The target is the large ribosomal subunit protein bL21 from *Sorangium cellulosum*.

Target sequence: MYAVIKTGGKQYRVAEGQKLRVEKLVGNAGDKVTFSEVLLVGGDSPKIGKPLVSGASVAAEITGQDRGKKIVVFKFRRRKNYRRKNGHRQPYTELKITGITA

Starting binder, a nanobody numbered sequentially from its first residue: QVQLVESGGGLVQAGGSLRLSCAASGITGTILLMGWYRQAPGKERELVAGIDLFLGTTYYADSVKGRFTISRDNAKNTVYLQMNSLKPEDTAVYYCAAFILSPDAGFYWGQGTQVTVSS

Co-folded model of the target and the binder:
Amino acid sequence: MYAVIKTGGKQYRVAEGQKLRVEKLVGNAGDKVTFSEVLLVGGDSPKIGKPLVSGASVAAEITGQDRGKKIVVFKFRRRKNYRRKNGHRQPYTELKITGITA
Amino acid sequence: QVQLVESGGGLVQAGGSLRLSCAASGITGTILLMGWYRQAPGKERELVAGIDLFLGTTYYADSVKGRFTISRDNAKNTVYLQMNSLKPEDTAVYYCAAFILSPDAGFYWGQGTQVTVSS
């Protein structure tokens, strides 16, 4: 069984026990989170959202807060510090999926 | 943009067979499910058969189990519905449907193909 969730404007296919990175969420490692925006529950009898699957949720535990690989953002015109190279790493939250309620 | 195109509908006598095809194009993500729904006049659209492309499993409505077979071609993005032992109650517009994981994740429909089973 798997689910498709929407969080942080992005969609993820998830299954119990899976680790994944999502757009930054508030919280610390060990905190429990529940995703209620479930678009699909896949399995032997799939449940498809209209747009959401009623009564479905995905439970997860935050395992860490970190930043992705550095990217160089090249700012155009009207900035005096244009030539400064600013490393930017996108914030993300690491999760472990603990269960899917359909 | 995503397009699902059905073909293979028509008029057939009871006990006959038809094979529907659905080709998907314009895909910018991953198709997780593909399958068929049908809608008879005055009824709600109901699931007929589908294939989960991630799990590799198939599923069928009880009313068609043993008579209809869903399959896919090896090049993917195309599914077929082999309909055998057709009955008048199978008369409906058959819609191809897909769930696509993409920036606009969701469920997509074709325009439908008419299947008419005469007595």

The structures and the outcomes described here are all computed, and no experiment has yet checked any of these effects.

## Step 1: p.Leu33Pro and p.Phe54Leu

The starting nanobody is the first reference. Leu33, in CDR1, rests against the target's Leu40 and Ile48, two aliphatic residues. Phe54, in CDR2, lies against the target's Tyr2 and Arg13. This step replaces both, putting proline at 33 and leucine at 54.

Together the replacements are expected to reduce affinity, and the reference stays as it was. In the model, Pro33 still meets target Leu40 but no longer reaches Ile48, while Leu54 keeps both of its partners. The binder's Leu32 gains contact with target Tyr2, and its Tyr37 with Ile48. One plausible reason is the loss of the aromatic ring at 54, which can stack on a tyrosine or an arginine as leucine cannot. The pair does not show how much of the loss belongs to proline.

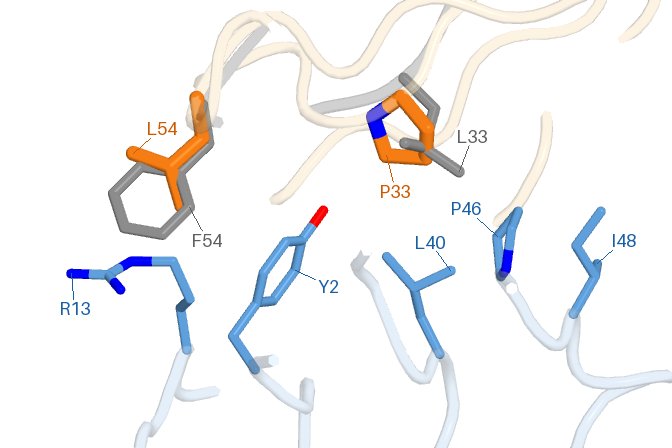
Close-up of p.Leu33Pro and p.Phe54Leu, with the old side chains in gray, the new ones in orange and target residues Tyr2, Arg13, Leu40, Pro46 and Ile48 in blue. Dashes in these pictures mark polar contacts in a single prediction; the discussion ignores those that don't recur across predictions.

## Step 2: p.Leu32Val and p.Leu101Phe

Leu32, next door in CDR1, packs against the target's Arg13 and Leu40. Leu101, in CDR3, lies on the target's Gln11. Here the first is shortened to valine and the second becomes the larger, aromatic phenylalanine.

The modelled interface deteriorates severely, and the starting nanobody remains the reference. The prediction no longer places the binder on this site with any confidence, so there are no new contacts to read. A bulkier ring at 101 may not fit where leucine did, but the shorter side chain at 32 could also contribute, and this step cannot separate them.

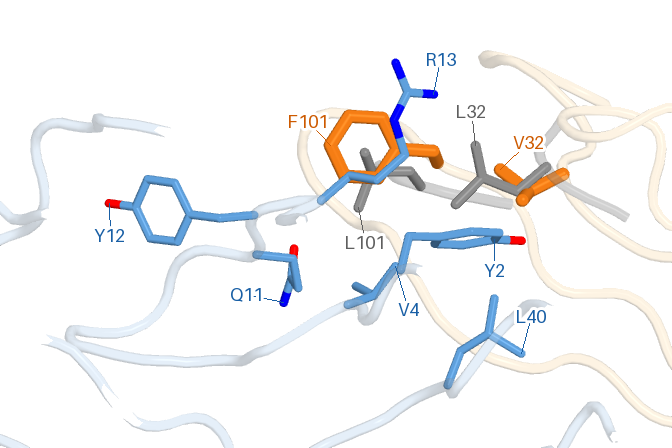
Close-up of p.Leu101Phe and p.Leu32Val, with target residues Tyr2, Val4, Gln11, Tyr12, Arg13 and Leu40.

## Step 3: p.Phe107Trp

Phe107 sits near the end of CDR3 and makes an apolar contact with the target's Ile48. The single replacement installs tryptophan, which is also aromatic but larger.

This is expected to reduce affinity, so the reference does not change. Trp107 still touches target Ile48, and the binder's Tyr37 now does so too, but Leu33 loses its own contact with that isoleucine. The likely problem is size: the larger side chain appears to claim space that a CDR1 neighbor had been using.

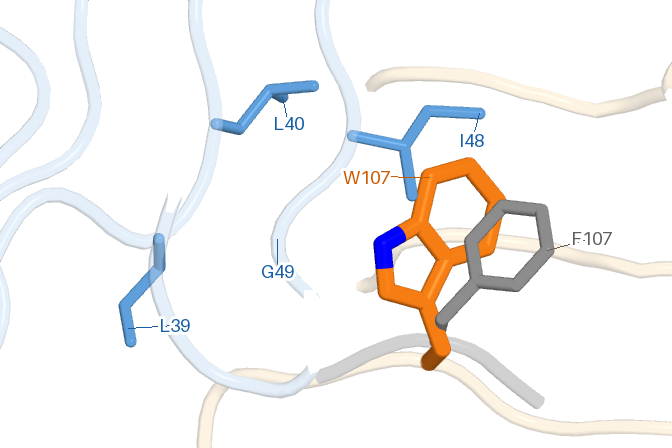
Close-up of p.Phe107Trp, with target residues Leu39, Leu40, Ile48 and Gly49.

## Step 4: p.Ala105Glu

Ala105 is a small CDR3 residue lying against the target's Gln11. Glutamate in its place adds both length and a negative charge.

The modelled interface becomes worse, and the reference is kept. Glu105 remains in contact with target Gln11 without a predicted hydrogen bond, and elsewhere the binder's Leu33 loses its contact with Leu40. A probable reading is that a longer, charged side chain costs something at this close contact and earns nothing visible in return.

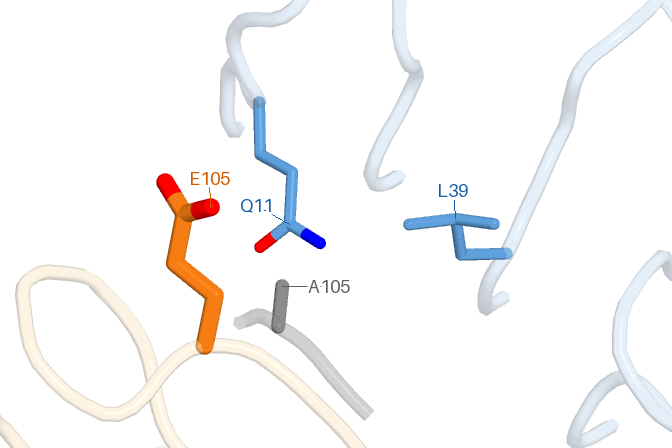
Close-up of p.Ala105Glu, with target residues Gln11 and Leu39.

## Step 5: p.Ser102Pro

Ser102, in the middle of CDR3, is only at the fringe of the interface, with a marginal contact to the target's Gln11. The replacement is proline.

Affinity is expected to fall sharply, and the reference stands. The model offers no trustworthy placement of this variant on the target. So slight a contact does not explain so large a loss. Proline restricts the backbone, so a changed CDR3 shape is a possible cause, though the contacts cannot confirm it.

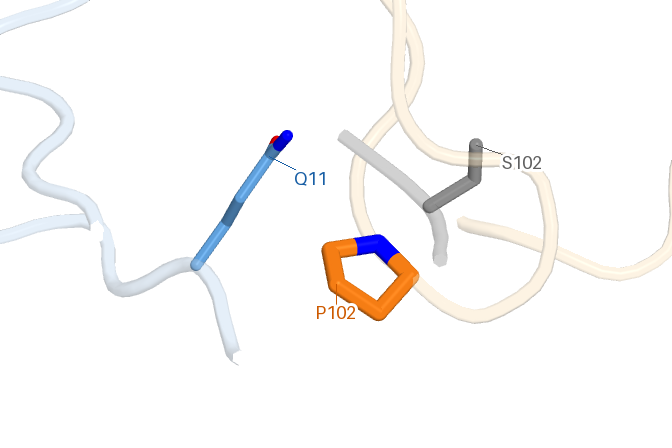
Close-up of p.Ser102Pro, with target residue Gln11.

## Step 6: p.Asp52Leu and p.Leu55Tyr

Both residues belong to CDR2. Asp52 forms a hydrogen bond with the target's Tyr2 and also packs against it. Leu55 touches the same tyrosine and the target's Gly43. The step makes position 52 apolar and position 55 larger and aromatic.

The pair is predicted to weaken binding greatly, leaving the reference in place. Again no reliable pose emerges, so the fate of each contact is unknown. Leucine cannot form the side-chain hydrogen bond that aspartate makes, which probably matters here, but the share due to Tyr55 stays open.

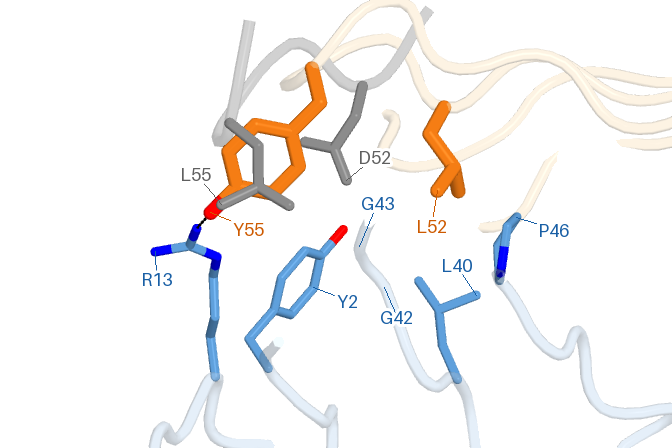
Close-up of p.Asp52Leu and p.Leu55Tyr, with target residues Tyr2, Arg13, Leu40, Gly42, Gly43 and Pro46.

## Step 7: p.Leu33Ile and p.Pro103Glu

Position 33 is leucine in the reference, touching the target's Leu40 and Ile48. It now receives isoleucine, an isomer with its branch closer to the backbone. In CDR3, Pro103, which has only a marginal contact with the target's Gln11, becomes glutamate.

The modelled interface improves, and the nanobody carrying both replacements becomes the reference. Ile33 stays on target Leu40 and trades Ile48 for Pro46. Glu103 is as peripheral to Gln11 as proline was. Isoleucine's different shape may suit the apolar patch better, but the two changes arrive together, and the gain cannot be assigned to either.

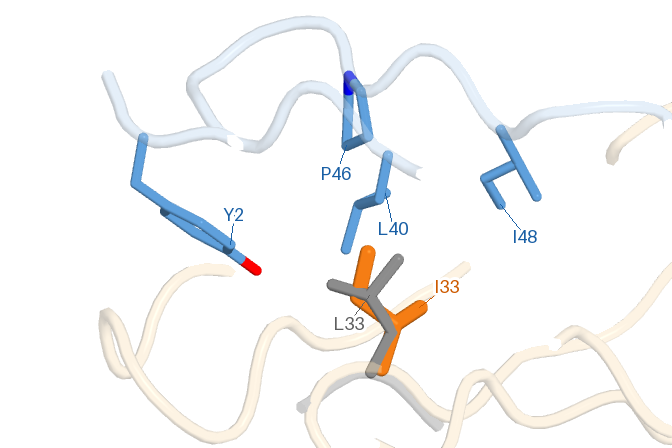
Close-up of p.Leu33Ile, with target residues Tyr2, Leu40, Pro46 and Ile48.

## Step 8: p.Ile33Asn and p.Ser102Arg

Ile33 now packs on the target's Leu40 and Pro46, and this step gives that position a polar asparagine. Ser102, still at the margin of target Gln11, becomes the long, positively charged arginine.

Together they are expected to reduce affinity, and the reference is unchanged. Asn33 drops both apolar partners and retains only a faint contact with target Ile48, while Arg102 stays as marginal as serine. The likeliest cause is a polar group facing an apolar patch, although arginine's contribution is not isolated.

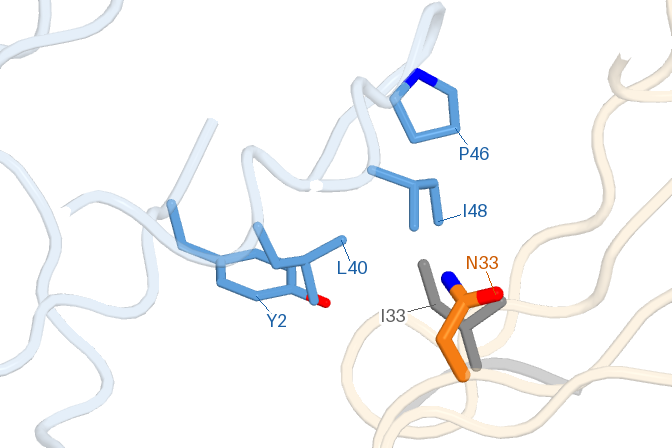
Close-up of p.Ile33Asn, with target residues Tyr2, Leu40, Pro46 and Ile48.

## Step 9: p.Phe54Leu

This CDR2 replacement returns, now alone and in the reference with Ile33 and Glu103. Phe54 still lies on the target's Tyr2 and Arg13.

The modelled interface deteriorates, and the reference keeps its phenylalanine. Leu54 touches the same two target residues, but the binder's Leu32 lets go of Arg13. With the partners at 54 preserved, the inference is that the aromatic ring contributes something leucine does not, and here no second replacement clouds the result.

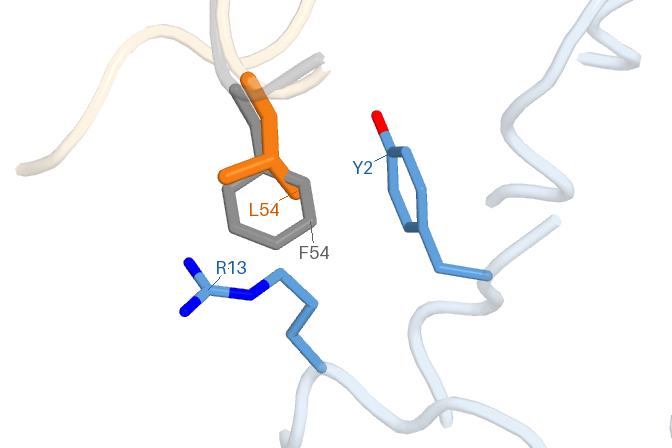
Close-up of p.Phe54Leu, with target residues Tyr2 and Arg13.

## Step 10: p.Phe107Leu

Phe107 is revisited with a smaller, non-aromatic side chain. Its contact in the reference is with the target's Ile48.

This single replacement is expected to enhance affinity, and the reference now carries Leu107 as well as Ile33 and Glu103. The new leucine holds the same contact with target Ile48, and no other contact changes. A more compact apolar side chain probably fits this spot better, in keeping with the poorer prediction for the larger tryptophan.

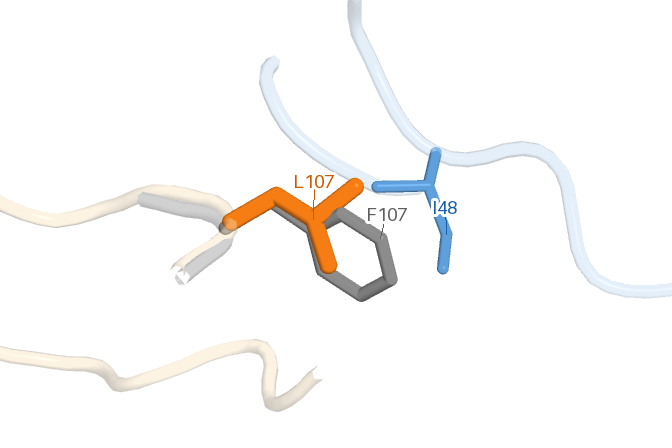
Close-up of p.Phe107Leu, with target residue Ile48.

## Step 11: p.Phe54Tyr

Phe54 packs on the target's Tyr2 and Arg13. Tyrosine keeps the ring and adds a hydroxyl group.

No meaningful change in affinity is predicted, and the reference retains phenylalanine. Tyr54 touches the same two target residues. The result fits the idea that the aromatic ring is what counts here, with the added hydroxyl bringing no apparent benefit.

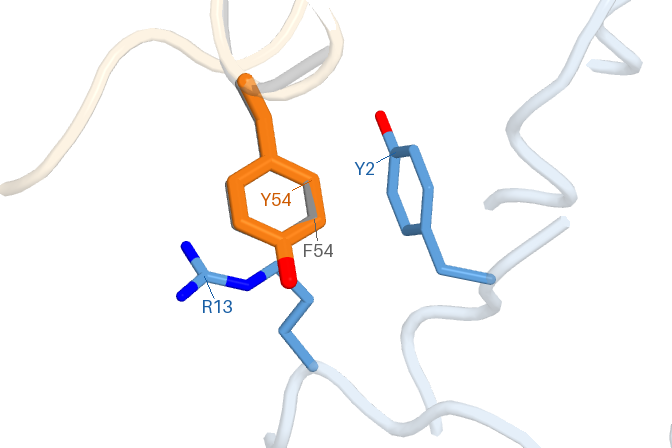
Close-up of p.Phe54Tyr, with target residues Tyr2 and Arg13.

## Step 12: p.Ile33Val and p.Leu101Phe

Ile33, against the target's Leu40 and Pro46, is trimmed to valine. At the same time Leu101, which lies on the target's Gln11, again becomes phenylalanine.

The pair is expected to reduce affinity strongly, so the reference holds. Val33 keeps target Leu40 but loses Pro46. Phe101, by contrast, spreads over Val4, Gln11, Tyr12 and Arg13 of the target. More contacts evidently do not mean a better prediction. The larger ring may be accommodated only at a cost to the rest of the interface, though valine's part is unresolved.

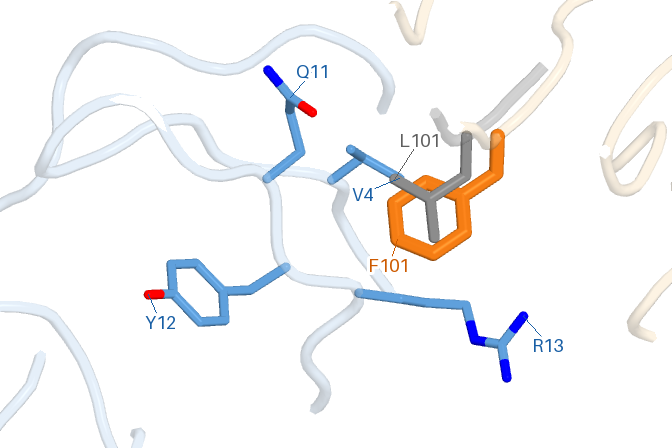
Close-up of p.Leu101Phe, with target residues Val4, Gln11, Tyr12 and Arg13.

## Step 13: p.Ile33Leu and p.Ala105Ser

Position 33 goes back to the leucine of the starting nanobody, leaving the isoleucine that touches the target's Leu40 and Pro46. In CDR3, Ala105, which packs on target Gln11, becomes serine, a small residue with a hydroxyl group.

The modelled interface worsens, and neither replacement is carried forward. Leu33 returns to target Leu40 and Ile48. Ser105 keeps its packing and gains a hydrogen bond to Gln11, while the binder's Leu55 loses Gly43. The new hydrogen bond evidently does not make up for what is lost, but the contacts do not reveal which replacement is responsible.

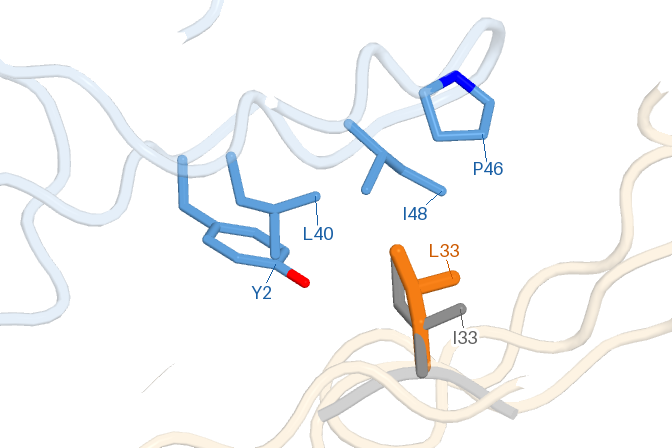
Close-up of p.Ile33Leu, with target residues Tyr2, Leu40, Pro46 and Ile48.

## Step 14: p.Ile33Trp and p.Leu107Trp

Two apolar side chains become tryptophan together: Ile33, resting on the target's Leu40 and Pro46, and Leu107, resting on target Ile48.

Predicted affinity drops by a wide margin, and the reference remains. Trp33 gives up both former partners for target Ile48. Trp107 contacts Leu40, Ile48 and Gly49, and its side chain hydrogen-bonds to the backbone of Leu39. The binder's Tyr37 also reaches Ile48. Too much bulk in one small region is the probable explanation, since the added contacts do not rescue the prediction.

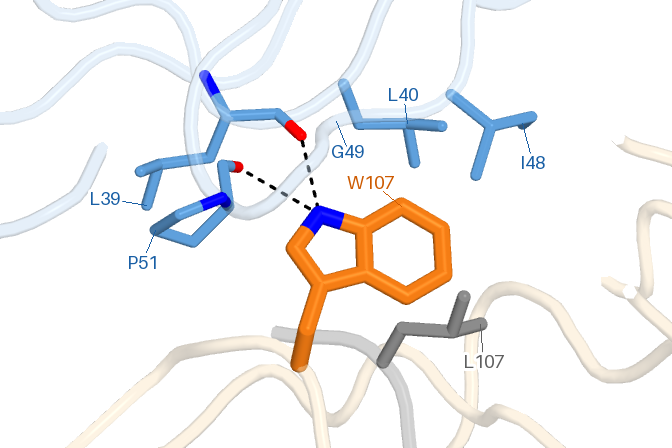
Close-up of p.Leu107Trp, with target residues Leu39, Leu40, Ile48, Gly49 and Pro51.

## Step 15: p.Ile33Trp and p.Leu101Val

Tryptophan is placed at 33 again, where isoleucine touches the target's Leu40 and Pro46. Its companion this time is valine at 101, a shorter apolar side chain than the leucine that packs on target Gln11.

The two replacements are expected to reduce affinity, and the reference does not move. Trp33 once more contacts only Ile48 of the target, Val101 has no lasting contact there, and the binder's Leu55 parts from Gly43. Valine is probably too short to cover Gln11 as leucine does, while the bulk at 33 may add to the loss.

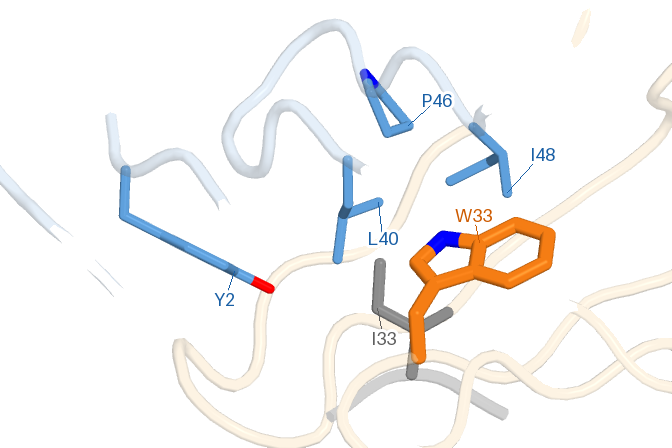
Close-up of p.Ile33Trp, with target residues Tyr2, Leu40, Pro46 and Ile48.

## Step 16: p.Leu55Asn and p.Ser102Leu

In CDR2, Leu55 packs on the target's Tyr2 and Gly43, and it is replaced by polar asparagine. In CDR3, Ser102, marginal to target Gln11, becomes the larger, apolar leucine.

The modelled interface deteriorates markedly, and the reference is retained. Asn55 holds no stable contact with the target, Leu102 is as marginal as serine, and the binder's Phe99 loses Val4. Losing an apolar contact at 55 is a likely contributor, but the effect of Leu102 cannot be excluded.

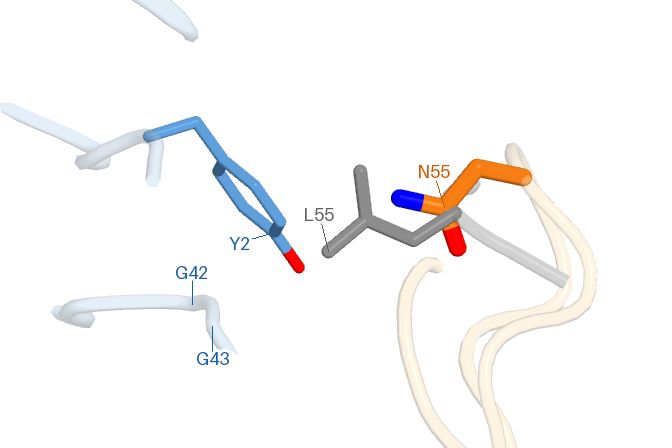
Close-up of p.Leu55Asn, with target residues Tyr2, Gly42 and Gly43.

## The resulting design

The best design is the reference set at step 10. It differs from the starting nanobody by p.Leu33Ile, p.Pro103Glu and p.Phe107Leu, and its predicted affinity is much better than the starting one's. The model places it on the target with confidence.

Final binder sequence: QVQLVESGGGLVQAGGSLRLSCAASGITGTILIMGWYRQAPGKERELVAGIDLFLGTTYYADSVKGRFTISRDNAKNTVYLQMNSLKPEDTAVYYCAAFILSEDAGLYWGQGTQVTVSS

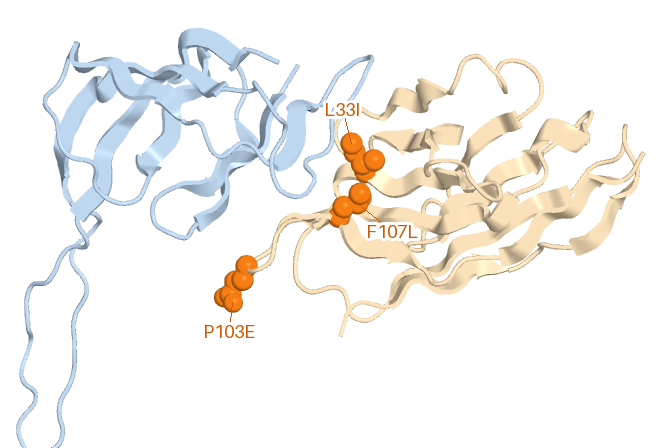
The whole final complex, with the target in pale blue, the binder in pale orange and the side chains that differ from the start as orange spheres.

## What this target wants from a binder

The predictions favor an apolar CDR1 against the target's Leu40 and its neighbors. At 33, isoleucine belongs to the best design, while proline, asparagine, valine, leucine and tryptophan all appear in poorer combinations. None was tried alone, so the preference is suggestive. Leu32 is best left alone, though its only replacement came with another.

CDR2 should keep an aromatic residue at 54, facing target Tyr2 and Arg13. Phenylalanine and tyrosine are predicted to be equivalent, and leucine is worse. Asp52, with its hydrogen bond to Tyr2, and the apolar Leu55 both look worth keeping, although each was changed only alongside another residue.

In CDR3, a compact apolar side chain is favored at 107, against target Ile48: leucine is predicted to beat phenylalanine, and tryptophan to trail it. Leucine also looks right at 101, since phenylalanine and valine both came with losses, always in pairs. Position 105 seems to prefer alanine. Glutamate alone is worse there, and serine does not help in its one pairing. Proline at 102 is the change to avoid most clearly, while glutamate at 103 is compatible with the best design but has no proven benefit of its own.

The predictions also warn against counting contacts. Extra bulk at 101 or 107 can touch more of the target and still give a weaker modelled interface.